A lone tryptophan lies among the loops and short helices that form the binding site on the target, a SnoaL-like domain-containing protein. Binding and structures throughout were computed by a predictive model, and nothing was measured in an assay.

Target sequence: MTDTQVSAQQSVAERAIAEHIRLVSSGQIDEWIDLFAPDAVLEFPFAPTGVPGAVQGRDALIAHMNNFPKTFDVKFVDLVFHQSTEPTKAIAEFRSTGRAVTTGKPYEQTCISVVYTDAAGRITRYVDYWNPLVAIEALTPGTDGAGADQVAFGS

Starting sequence of the 78-residue binder: MKLVLEFKTLEDAEAFLRAFARMFPGDPDDVERVEPEDPDDLPEPSGEFAVRLADGEELVLRQDEDGKFYIYRREPER

Should glycine stand in place of the binder's Arg22, recognition of the target was predicted to improve. The arginine, in the first helix, had lain against the target's Lys70 and Thr71, whereas glycine made a backbone hydrogen bond to its Asn67. Relief of repulsion between the positive side chains probably helped, and this mutant became the current lead.

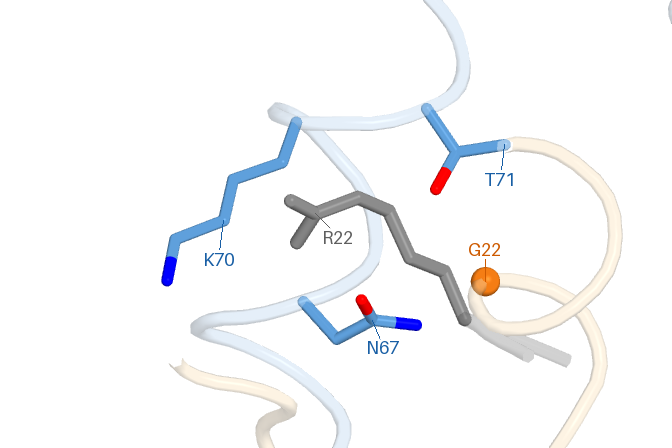
Glycine (orange) in place of Arg22 (gray), with the target's Asn67, Lys70 and Thr71 in blue. Throughout, dashed lines are the polar contacts of just the one model drawn; the description keeps to bonds found in a majority of the models.

With methionine in place of Leu5 and leucine in place of Gln63, the binder was expected to bind about as before. Methionine, similarly hydrophobic, kept the first strand's contacts with the target's Ile136 and Val151, while position 63 gave up only a glancing touch. The lead was unchanged.

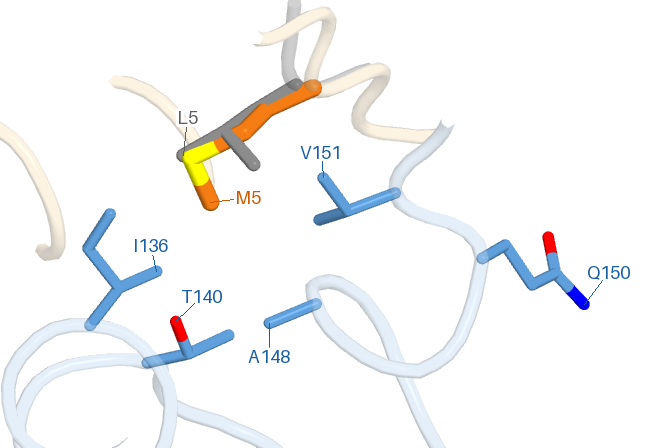
Methionine in place of Leu5, near the target's Ile136 and Val151.

A mutant carrying phenylalanine in place of Pro25 and asparagine in place of Phe49 was modelled as neither stronger nor weaker, and was not kept. The new loop ring reached beyond the target's Pro52 and Val55 to Leu42, Phe44 and His64. Asparagine traded packing against the target's Pro48 for a hydrogen bond to its Thr49 backbone. Contacts lost along the binder's first strand may have offset the gains.

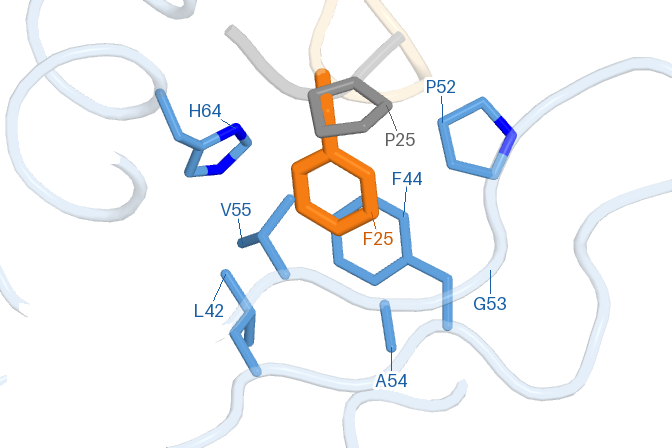
Phenylalanine in place of Pro25, among the target's Leu42, Phe44, Pro52, Val55 and His64.

Arginine in place of Gly22, with tyrosine in place of Phe49, gave far looser predicted binding than the current lead. The model could not place this binder reliably. Since the starting design had docked with Arg22, the tyrosine probably contributed, perhaps because its hydroxyl fitted poorly near the target's Pro48.

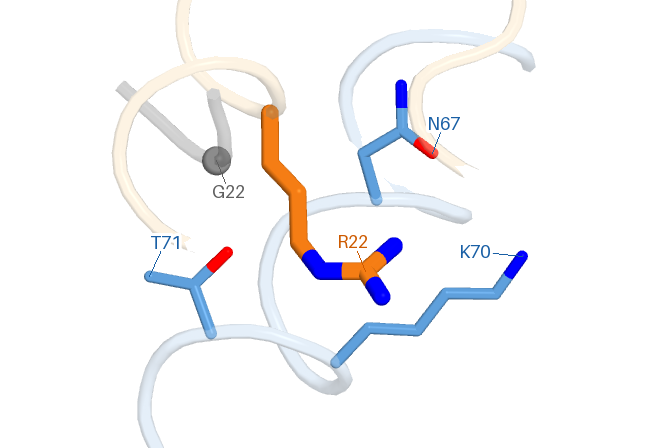
Arginine in place of Gly22, beside the target's Asn67, Lys70 and Thr71.

With arginine in place of Lys8 and alanine in place of Glu48, computed binding moved downward. Position 8 lost a faint contact with the target's Asp149, and position 48 its backbone hydrogen bond to the target's Gly50. The binder shifted, drawing its Leu5 off the target's Ile136. Neither mutation could be singled out, and neither was retained.

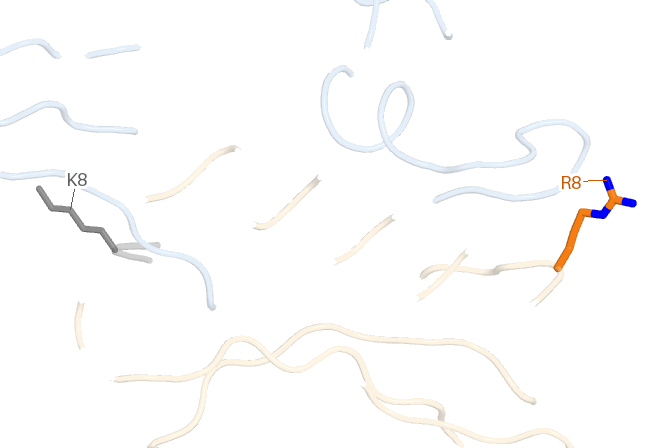
Arginine in place of Lys8, with the old binder laid onto the new pose and no target residue close enough to draw.

For isoleucine in place of Leu3 and leucine in place of Phe20, the prediction was improved binding. Leu3 had rested on the target's Val151 and Phe153; isoleucine kept the latter and reached Pro48 and Ile136, hydrophobic partners that plausibly suited its branched shape. Leu20 preserved the helix's contact with the target's Val51, and the binder's Met1 gained a backbone hydrogen bond to the target's Thr49. The pair entered the lead together.

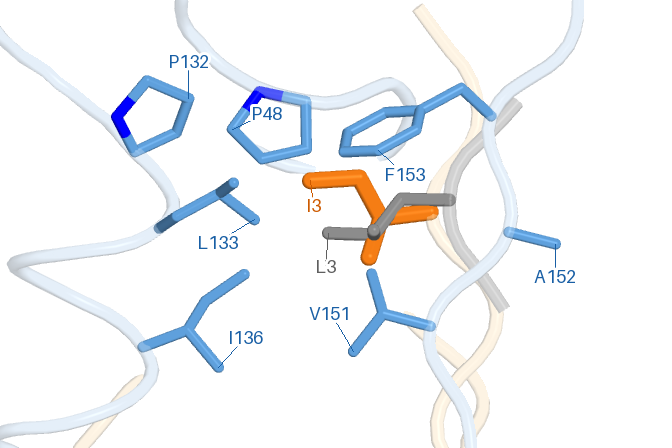
Isoleucine in place of Leu3, near the target's Pro48, Ile136 and Phe153.

Should threonine stand in place of Val4 and histidine in place of Gly47, recognition was predicted to improve. Position 4 lost its packing and backbone hydrogen bond with the target's Ala152, but histidine, in the second strand, set a ring against the target's Pro52 where glycine had made no lasting contact. The binder's Met23 also regained the target's Phe72. The added packing may have outweighed the losses, and this mutant became the current lead.

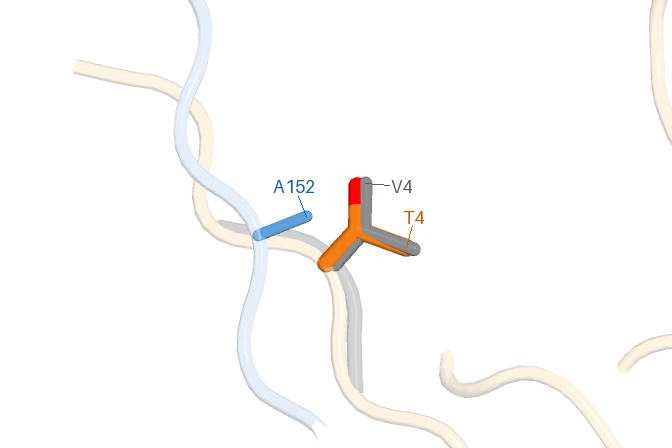
Threonine in place of Val4, beside the target's Ala152.

With serine in place of Asp12 and asparagine in place of Asp29, the binder was expected to bind far less avidly. Serine still met the target's Pro141, but neutral asparagine lost the salt bridge to its Lys70, and the binder moved, taking Met23 off the target's Trp130. The missing charge pair was a plausible, though unisolated, cause. The lead stood.

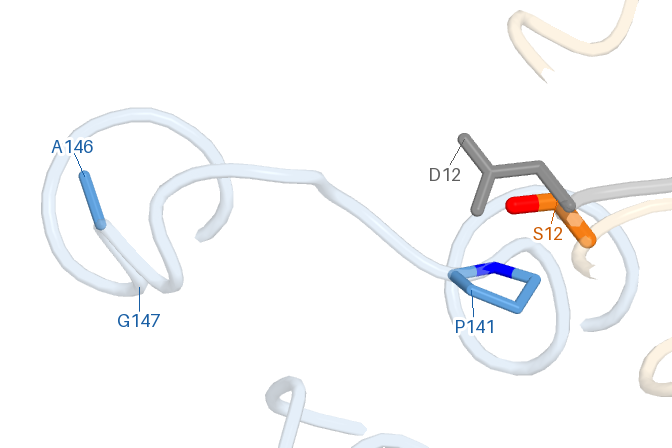
Serine in place of Asp12, near the target's Pro141.

A mutant with threonine in place of Glu6 and glycine in place of Ala19 was modelled as much the weaker binder, and was set aside. Alanine's methyl group had nestled against the target's Thr102 and Leu139, which glycine only grazed, while Thr6 brushed the target's Asp149. The pose changed, and this mutant alone could not apportion the effect.

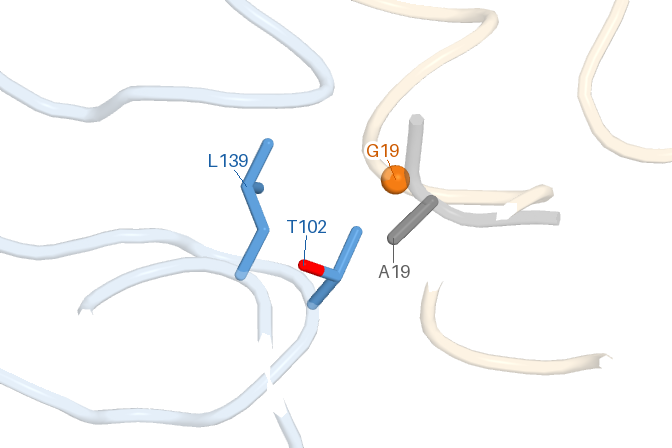
Glycine in place of Ala19, facing the target's Thr102 and Leu139.

Tyrosine in place of Leu5, with glutamate in place of Lys8, left predicted binding far looser than that of the lead. Tyrosine still touched the target's Ile136, and position 8 remained clear of the interface. However, the binder's Met1 lost its hydrogen bonding to the target's Thr49 and its Ile3 left the target's Pro48, suggesting that the bulky ring displaced the strand.

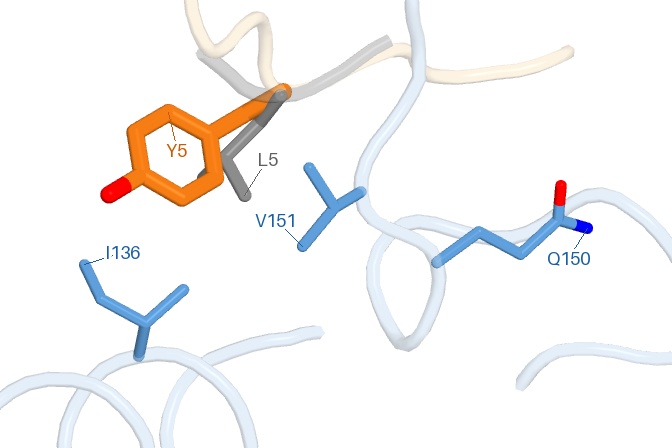
Tyrosine in place of Leu5, near the target's Ile136, Gln150 and Val151.

With isoleucine in place of Thr4 and arginine in place of Glu48, computed binding moved steeply downward, and the mutant was dropped. No dependable complex emerged. Thr4 had lacked a stable partner and Glu48 had only skimmed the target's Thr49 and Gly50, so the contacts offered little explanation.

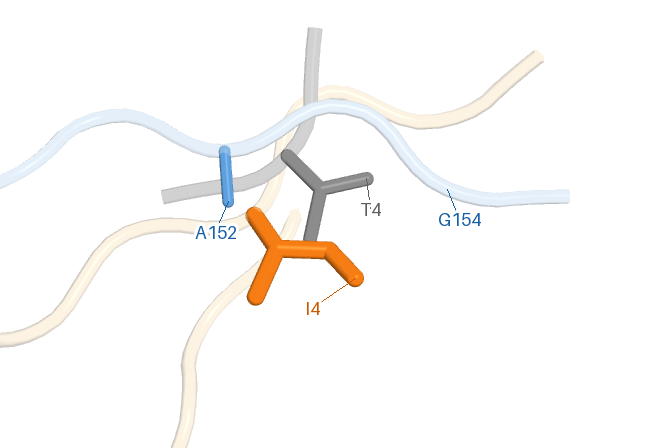
Isoleucine in place of Thr4, near the target's Ala152 and Gly154.

For tyrosine in place of Phe24 and methionine in place of His47, the prediction was greatly weakened binding. Tyrosine kept its hold on the target's Val51 and Pro52 and added a hydrogen bond to the Gly50 backbone. Methionine moved from the target's Pro52 to Gly50, and the binder's Leu20 lost the target's Val51. The new bond apparently did not repay the disturbed packing, and the lead was retained.

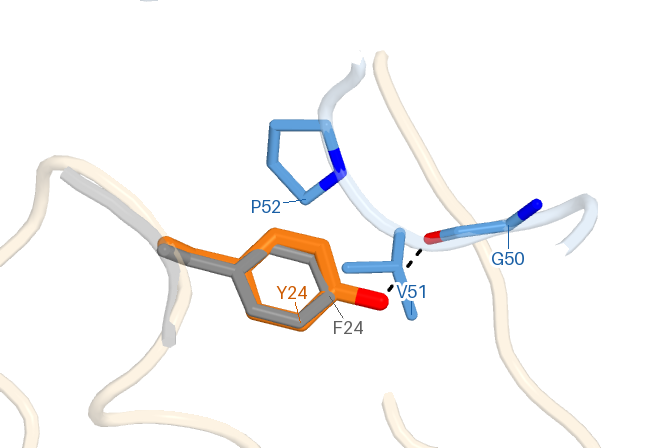
Tyrosine in place of Phe24, beside the target's Gly50, Val51 and Pro52.

Should threonine alone stand in place of Glu6, recognition was predicted to deteriorate sharply. Glutamate had made no persistent contact and threonine merely brushed the target's Asp149, yet the binder shifted, losing its Leu5 and Leu20 contacts. Local contacts did not explain this rejected mutant. It did show that the earlier decline could have occurred without glycine at position 19.

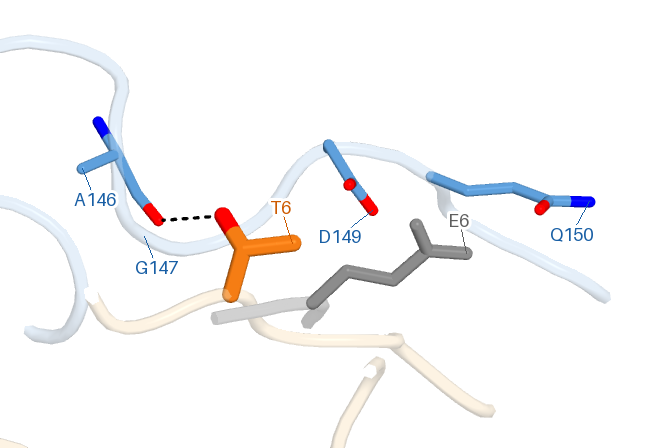
Threonine in place of Glu6, near the target's Asp149 and Gln150.

With valine in place of Glu48 and tryptophan in place of Phe49, the binder was expected to bind far less avidly than the lead. Phenylalanine had fitted against the target's Gly50 and Val51, but the mutant had no trustworthy placement. The larger ring may have crowded this loop, although every mutant that replaced Glu48 had also scored poorly.

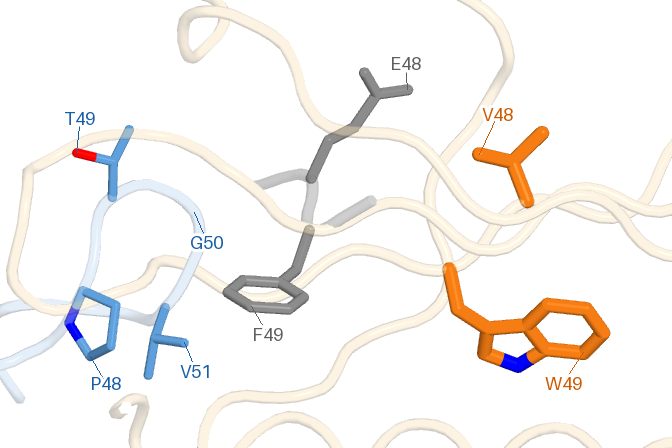
Tryptophan in place of Phe49 and valine in place of Glu48, laid onto the earlier pose beside the target's Pro48, Thr49, Gly50 and Val51.

A mutant bearing glutamine in place of Leu5 and tyrosine in place of Lys8 was modelled as much weaker, and was discarded. Polar glutamine scarcely reached the target's Ile136, against which leucine had packed, and tyrosine added only light contact with its Gly142 and Asp144. The lost hydrophobic fit was a likely contributor.

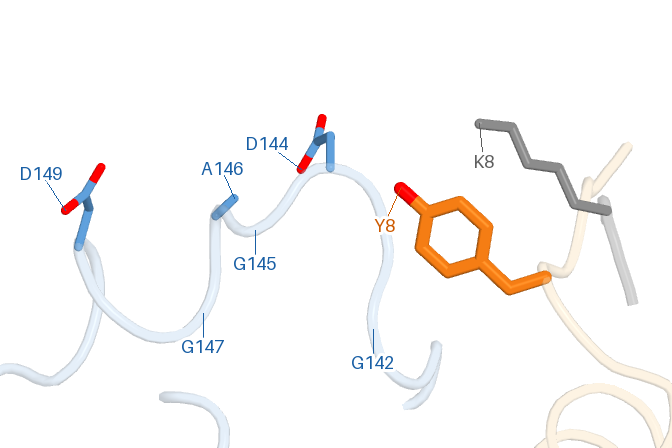
Tyrosine in place of Lys8, near the target's Gly142 and Asp144.

Leucine in place of Phe49 gave looser predicted binding, leaving the lead intact. It touched the target's Gly50 but no longer Val51, and the binder's Met23 lost the target's Phe72. The smaller side chain probably covered this loop less well than the flat ring.

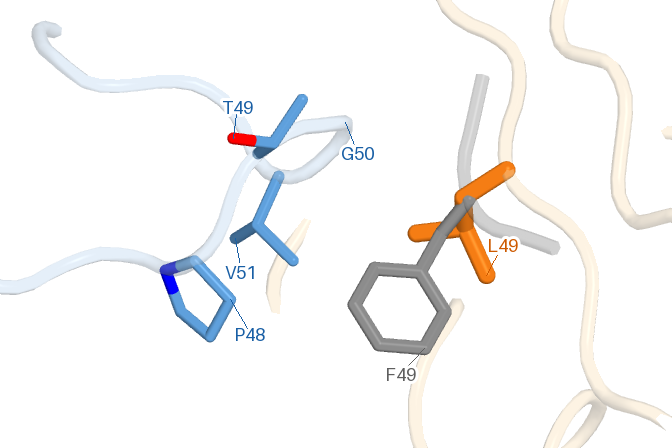
Leucine in place of Phe49, beside the target's Gly50 and Val51.

With serine in place of Asp64, computed binding moved neither appreciably up nor down. Neither side chain at this third-strand position engaged the target, consistent with the small effect, and the mutation was not adopted.

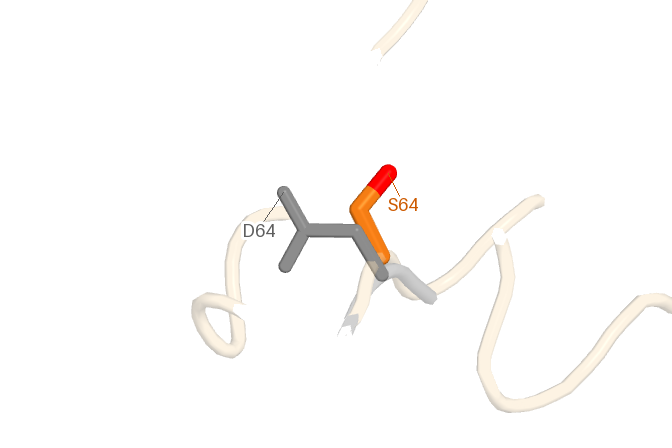
Serine in place of Asp64, with no target residue close enough to draw.

The best design therefore carried Ile3, Thr4, Leu20, Gly22 and His47. It was predicted to bind far better than the starting design, through a confidently modelled interface.

Final sequence: MKITLEFKTLEDAEAFLRALAGMFPGDPDDVERVEPEDPDDLPEPSHEFAVRLADGEELVLRQDEDGKFYIYRREPER

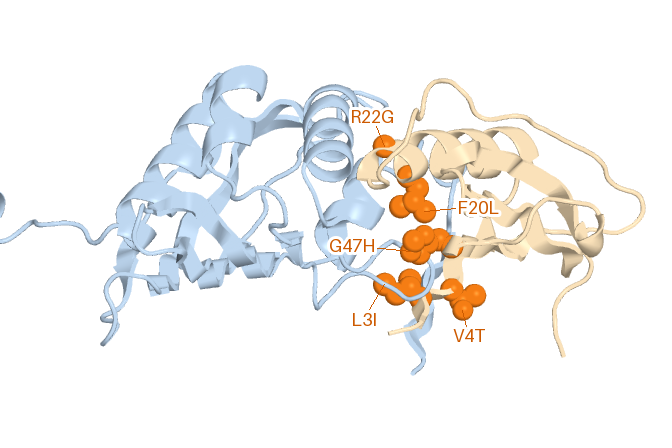
The final complex, with the target pale blue, the binder pale orange and the side chains that differ from the start as orange spheres.

The predictions favored a largely hydrophobic interface. The binder's Ile3, Leu5 and Phe16 covered the target's Ile136, its Ala19 met Thr102 and Leu139, and its Met23 met Phe72 and Trp130. Leu20, Phe24, Pro25, His47 and Phe49 of the binder enclosed the target's loop from Gly50 to Pro52. Polar anchors came from the binder's Met1 at the target's Thr49, from backbone bonds to its Asn67, and from the acidic Asp29 opposite its Lys70.

The model preferred glycine to arginine at binder position 22, phenylalanine to leucine at 49, and glutamate to threonine at 6. Paired mutations suggested, less firmly, keeping a medium-sized hydrophobic side chain at 5, an acid at 29 and glutamate at 48, and avoiding larger rings at 49. Additional contacts alone did not ensure stronger predicted binding.